# Editing a minibinder against a serine-tRNA synthetase type 1 N-terminal domain-containing protein

The target, from the FCB group of bacteria: MATKTQIADMLRGRLANVAERGRVLGQALGVRADMAATRRRLRAALADLGEEVHIRLRAGQEQGLAAEVKVRDLQDQVDGLKAELRLQETELRRIMQEGIRRGERPDDGSPLRPDVEGEGGVL

The starting binder: DVAAAIRAALVIARLVRREARGDDDYTSIAMRRRAHHFTRDVIEVVRLEEELRRRDRRRHRRRR

Backbone model:
Amino acid sequence: MATKTQIADMLRGRLANVAERGRVLGQALGVRADMAATRRRLRAALADLGEEVHIRLRAGQEQGLAAEVKVRDLQDQVDGLKAELRLQETELRRIMQEGIRRGERPDDGSPLRPDVEGEGGVL
Amino acid sequence: DVAAAIRAALVIARLVRREARGDDDYTSIAMRRRAHHFTRDVIEVVRLEEELRRRDRRRHRRRR
Repeated sequence: MATKTQIADMLRGRLANVAERGRVLGQALGVRADMAATRRRLRAALADLGEEVHIRLRAGQEQGLAAEVKVRDLQDQVDGLKAELRLQETELRRIMQEGIRRGERPDDGSPLRPDVEGEGGVL
Repeated sequence: DVAAAIRAALVIARLVRREARGDDDYTSIAMRRRAHHFTRDVIEVVRLEEELRRRDRRRHRRRR
């Protein structure tokens, strides 16, 4: 039977685990909230792009559609938001994979070591 | 305060389960796995806290 002191020590250890694991989960929740916001912005940008393309197609302006400044600006916005989601997904994976905080030198081209487990292909 | 920490931990676990529900991508699976271990830690904290309180109550009864 554990003594009162042993139980208190076990409680202290379990509380430390709760604090650490809670912090990691909180970080993950924050990144997922940011991703949800970015997805909302992406949907709005895609809707704006679709509306602009629709207006131009109804006006018979199919030729040069991709060169239109407004269409290009919306495409750049969409591409930027898609890139933001990819970065956020990478950050979430890093949070879930404990080895990413190795302190690599910045000049080796990677501030974060890529996970060797990458996409294995089989799902 | 332990009770406040327990309540906060249960909220976090619930939020993670909602955010990761039904998704089969790597990060959702990993979040569910971590939430499972986190919940087990919280349950053990509750168990240990109650055992300490039981021992304190037995001591008070004997001194009355």

All structures and binding effects here were computed, and however plausible, they remain predictions.

## Trial 1: V16->F/F38->W/L48->Y

In the starting binder, V16 lay against target L25 and L29, F38 against V18, R21, G22 and L25, and L48 against I7, M10 and L11. With all three enlarged, predicted binding fell sharply.

F16 added target A28 and W38 hydrogen-bonded to the V18 backbone, but Y48 only grazed its neighbors. The binder shifted, and its I12 lost target L25. The added bulk probably fitted poorly, though no single edit could be blamed. The starting binder remained the working design.

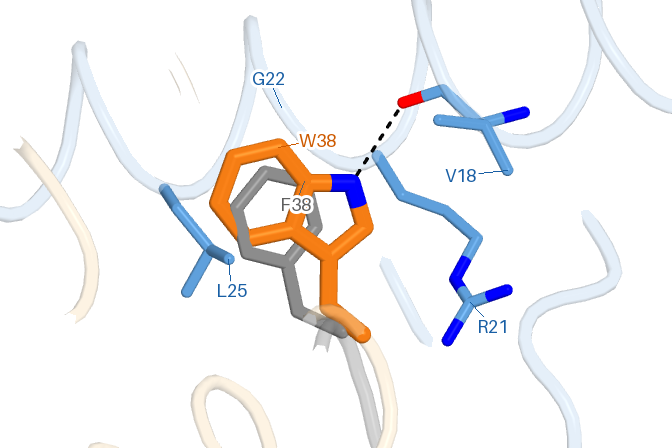
F38->W near target V18, R21, G22 and L25, with the old binder overlaid on the new pose; close-ups show old side chains gray, new ones orange and target residues blue. These views use one predicted model apiece and draw its polar contacts as dashes; a bond that most other predictions lack is treated as absent in the text.

## Trial 2: S28->N/V42->T/D56->E

On the binder's second helix, S28 hydrogen-bonded to target R32, V42 touched V18, and D56 formed a salt bridge with K4. In summary, the trio was a predicted setback and was dropped.

N28 and E56 kept their bonds, but T42 only skimmed V18, and binder D23 lost its salt bridge to target R32. That loss, or a hydroxyl facing nonpolar V18, may have contributed.

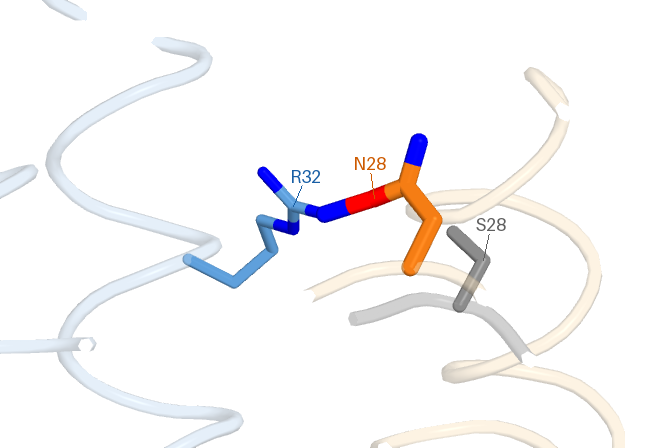
S28->N beside target R32.

## Trial 3: V45->A

Binder V45 sat against target L11, R14 and L15. According to the structural model, alanine left binding essentially unaffected, and valine stayed.

A45 scarcely reached those residues, so valine's extra contact was apparently dispensable.

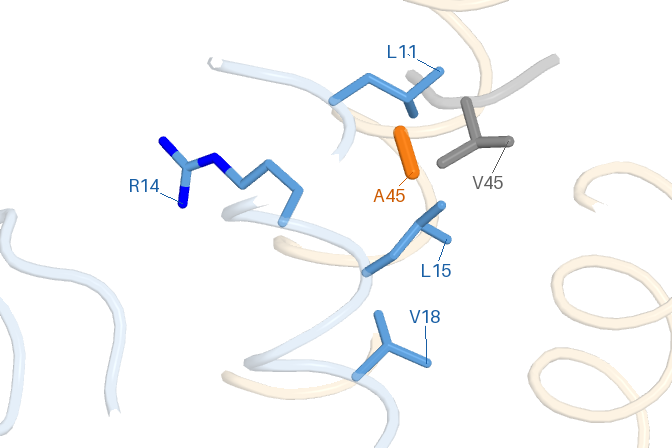
V45->A with target L11, R14, L15 and V18.

## Trial 4: V16->G/H37->R/L48->V

Binder V16 and L48 met the target's nonpolar patches around L25 and L11, respectively, while H37 brushed R21. The computed effect was strongly unfavorable, and the edits were discarded.

The model could not place this variant reliably, so its contacts were unknown. Glycine removes a side chain and destabilizes helices, valine shortens the reach, and arginine could repel target R21; any might have mattered.

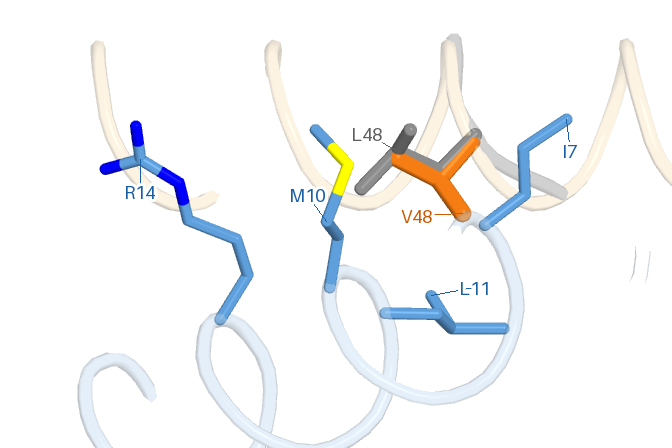
L48->V, overlaid on the earlier pose, near target I7, M10, L11 and R14.

## Trial 5: L48->I

Binder L48 contacted target I7, M10 and L11. With isoleucine in place, predicted binding stayed level, and leucine was retained.

I48 traded I7 for R14, while binder D41 lost its salt bridge to R14. A similarly sized nonpolar side chain seemed to serve about equally well.

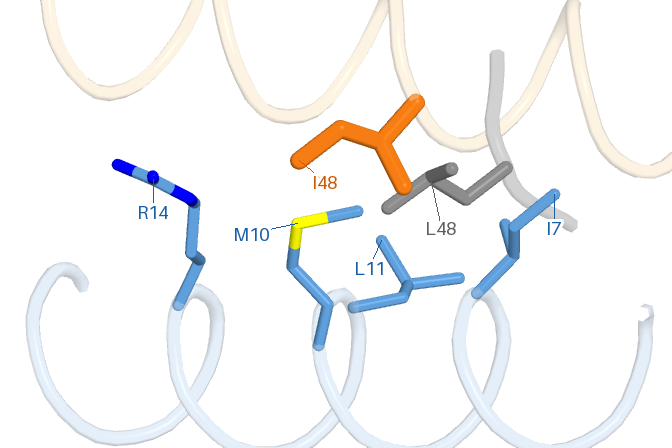
L48->I among target I7, M10, L11 and R14.

## Trial 6: E19->S

E19, on the binder's first helix, touched target L29 and held R32 through a salt bridge and a backbone hydrogen bond. The prediction amounted to a neutral change, which was not adopted.

S19 lost L29 but kept the backbone bond and replaced the salt bridge with a hydrogen bond, suggesting that charge was optional here.

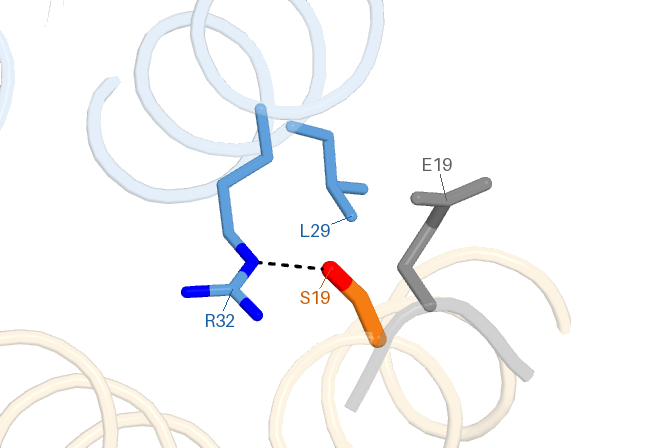
E19->S near target L29 and R32.

## Trial 7: D41->Q

Binder D41 formed salt bridges with target R14 and R21. In the model, glutamine made little difference to binding, so aspartate stayed.

Q41 lost both bridges and just grazed V18, while binder R34 gained target G99 and I100. Those gains may have compensated, or the bridges were worth little, as is common when water competes.

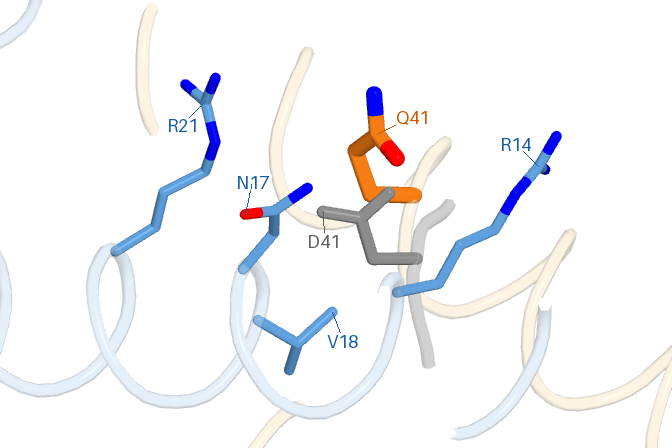
D41->Q with target R14, N17, V18 and R21.

## Trial 8: F38->L

The ring of binder F38 rested on target V18, R21, G22 and L25. The predicted effect of leucine was favorable, and this variant became the working design.

L38 kept all but G22. Elsewhere, binder V2 gained target L15, I12 gained G22, and M31 gained L25. The smaller side chain probably let both binder helices settle against the target, consistent with bulky tryptophan's presence in the poor first trial.

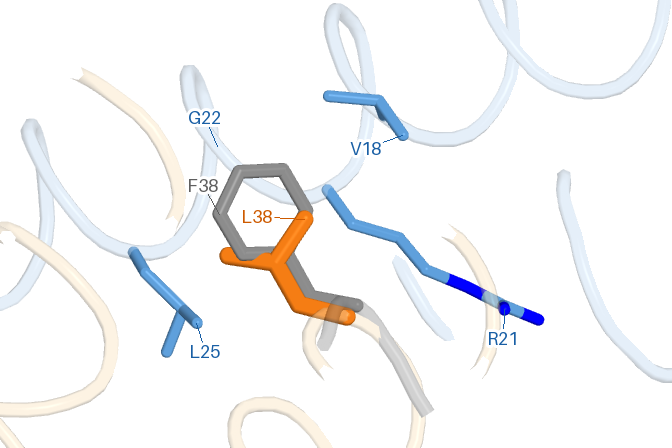
F38->L against target V18, R21, G22 and L25.

## Trial 9: A5->M/I12->H/E44->D

Binder A5 lightly touched target V18, I12 lay on G22 and L25, and E44 leaned on R14. With these edits in place, modelled binding fell, and none was kept.

M5 reached L15, D44 added a salt bridge to R14, and H12 hydrogen-bonded to the G22 backbone while touching G26 and L29. However, binder positions 12 and 31 both lost target L25. That nonpolar contact may have been worth more than the new bonds, though the edits were not separated.

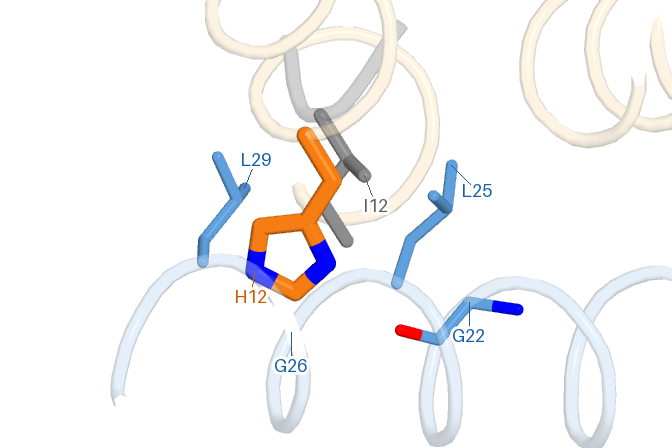
I12->H near target G22, L25, G26 and L29.

## Trial 10: A20->T/H37->L/E49->I

Binder A20 and E49 made only glancing contact with target R32 and L11, respectively, and H37 lay against R21. Together, the edits were a predicted improvement, and all joined L38 in the working design.

T20 now rested on R32, I49 on L11, and L37 on R21. Isoleucine plausibly suited L11 better than a charged glutamate, and leucine can cover the hydrocarbon stem of arginine, but the credit belonged to the group.

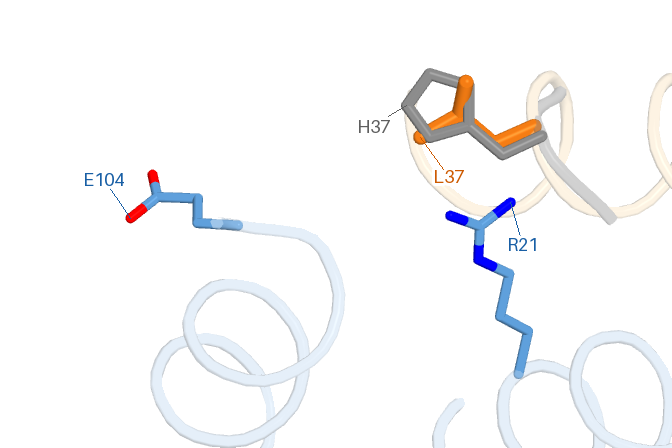
H37->L with target R21 and E104.

## Trial 11: E19->D

In the working design, binder E19 touched target L29 and made a backbone hydrogen bond with R32, without a salt bridge. According to the model, aspartate left binding about the same, and it was not adopted.

D19 kept both contacts and restored the bridge. As with serine, the bridge seemed to matter little.

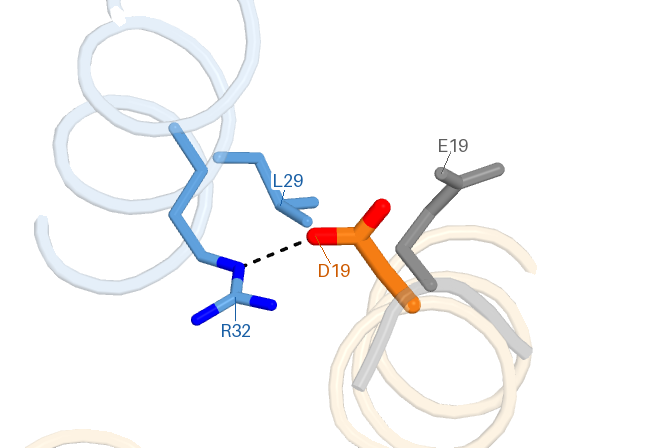
E19->D beside target L29 and R32.

## Trial 12: A35->L

A35, on the binder's second helix, just reached target L25. Leucine's computed effect was neutral, and alanine remained.

L35 touched L25 no more firmly. Binder L15 and R34 gained target contacts while I12 and T20 lost some, perhaps an even exchange.

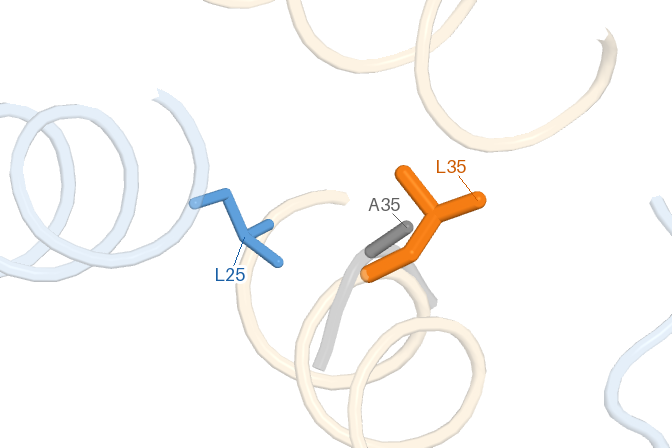
A35->L near target L25, with the old binder overlaid on the new pose.

## Trial 13: L37->I

Binder L37 lay along target R21. With isoleucine there, predicted binding held steady, so leucine stayed.

I37 kept that contact, although binder L38 lost its own with R21. Either isomer apparently covered the arginine adequately.

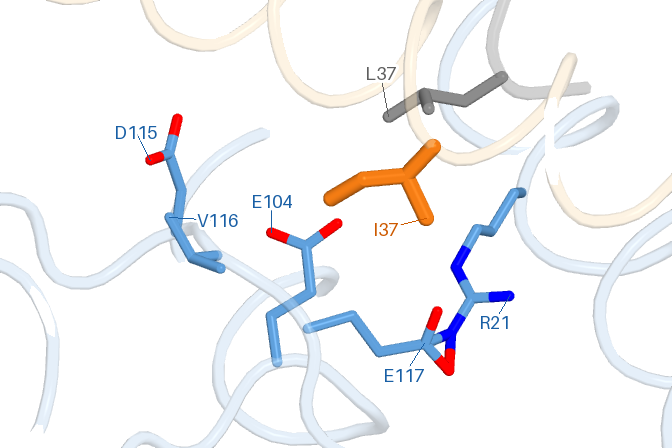
L37->I with target R21, E104, D115, V116 and E117.

## Trial 14: I49->V

Binder I49 contacted target L11. Valine came out as a neutral change in the prediction and was not carried forward.

V49 still reached L11, so isoleucine's extra carbon seemed unnecessary.

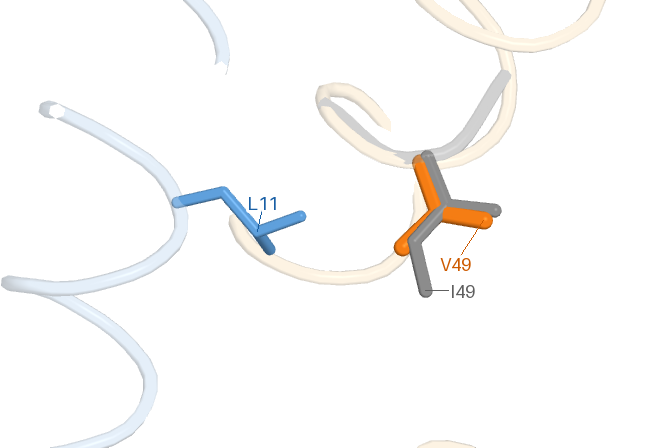
I49->V beside target L11, with the old binder overlaid on the new pose.

## Trial 15: E44->W

Binder E44 leaned on target R14. The model indicated that tryptophan left binding largely unchanged, and glutamate was kept.

W44 also lay against R14. Aromatic rings can pair well with arginine, but this one brought no evident advantage.

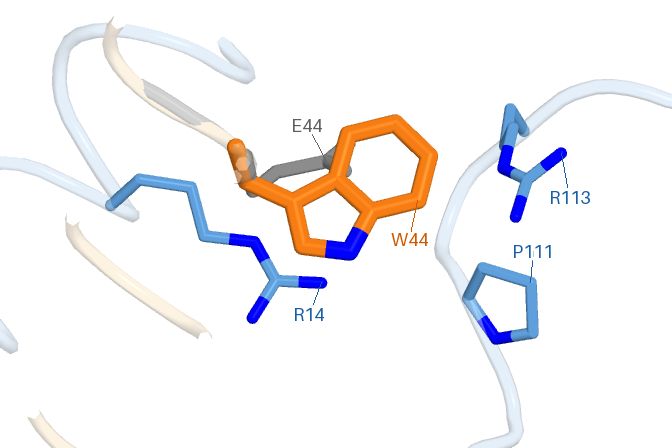
E44->W near target R14, P111 and R113, with the old binder overlaid on the new pose.

## Trial 16: D23->Q

D23, in the loop between the binder's helices, formed a salt bridge with target R32. The predicted effect of glutamine was neutral, and aspartate stayed.

Q23 hydrogen-bonded to R32 instead, while binder T20 lost contact with it. An uncharged polar partner appeared sufficient.

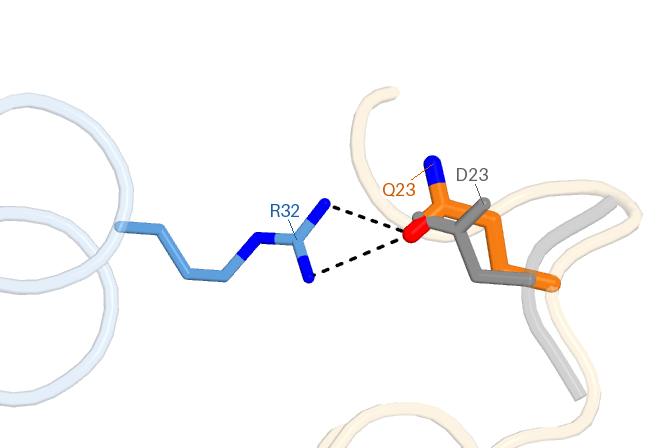
D23->Q beside target R32, with the old binder overlaid on the new pose.

## Trial 17: A9->G/E44->V/R59->H

Binder A9 brushed target V18, E44 touched R14, and R59 sat near the likewise positive K4. With all three replaced, computed binding stayed level, and the working design was unchanged.

V44 still touched R14, while G9 and H59 made no consistent contact. Removing the like-charge pairing gave no net benefit in this combination.

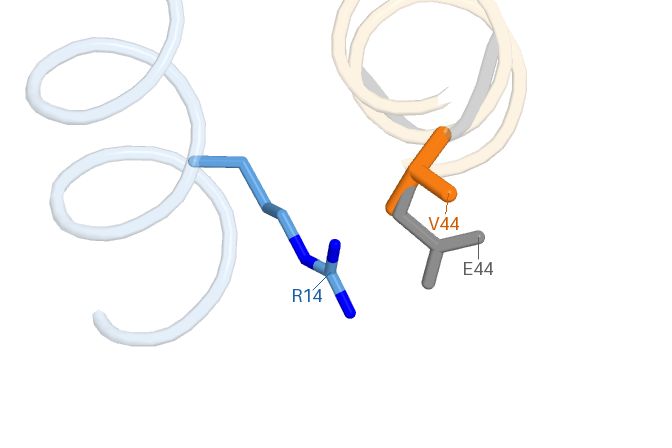
E44->V near target R14, with the old binder overlaid on the new pose.

## Trial 18: D56->S

Binder D56 formed a salt bridge with target K4. In summary, serine was predicted to be neutral and was not adopted.

S56 only grazed K4, but binder R59 no longer sat close to that lysine. Lost attraction and lost repulsion may have cancelled.

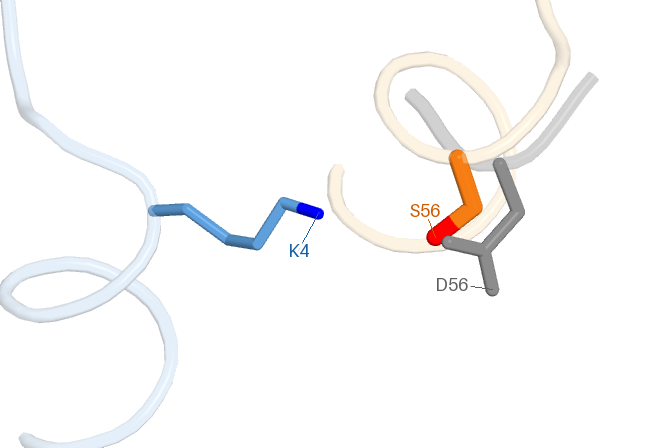
D56->S beside target K4, with the old binder overlaid on the new pose.

## The final design and what the target favors

The best design carried A20->T/H37->L/F38->L/E49->I. Its predicted binding was far better than the starting binder's, and its interface was modelled with confidence.

Its sequence: DVAAAIRAALVIARLVRRETRGDDDYTSIAMRRRAHLLTRDVIEVVRLIEELRRRDRRRHRRRR

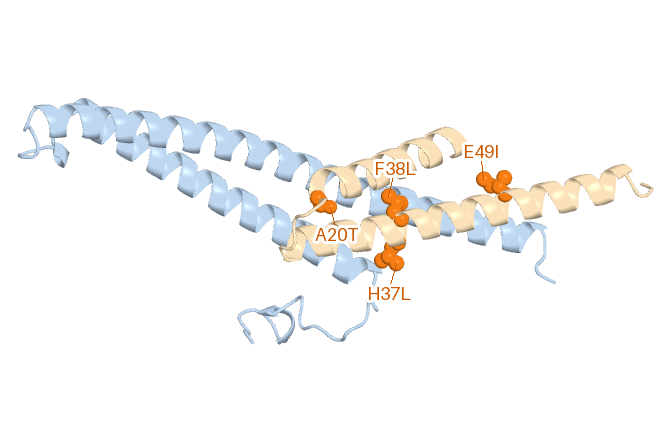
The final complex, with the target pale blue, the binder pale orange and side chains that differ from the start as orange spheres.

The predictions favored medium-sized nonpolar side chains along the target's helical stretch from I7 to L29. Binder I12, V16 and M31 gathered around target L25, L38 and V42 met V18, and L48, I49 and L52 covered the patch around I7 and L11. The clearest preference was leucine over phenylalanine at binder position 38. Leucine and isoleucine served similarly at 37 and 48, as did isoleucine and valine at 49. Binder T27, A30, M31 and R34 also met target M96, but were never edited.

Around target R32, the modelled interface used polar side chains at binder positions 19, 23 and 28, with T20 alongside. The charge at 19, 23, 41 or 56 could be removed singly with little predicted cost, and position 44 accepted very different residues.

The predictions argued against combining aromatic enlargements at binder positions 16, 38 and 48, or shrinking 16 and 48 while placing arginine at 37. Polar replacements at 12 and 42 also appeared only in variants predicted to bind worse. These warnings all came from grouped edits, but overall the predictions favored a close nonpolar fit over added bulk or extra salt bridges.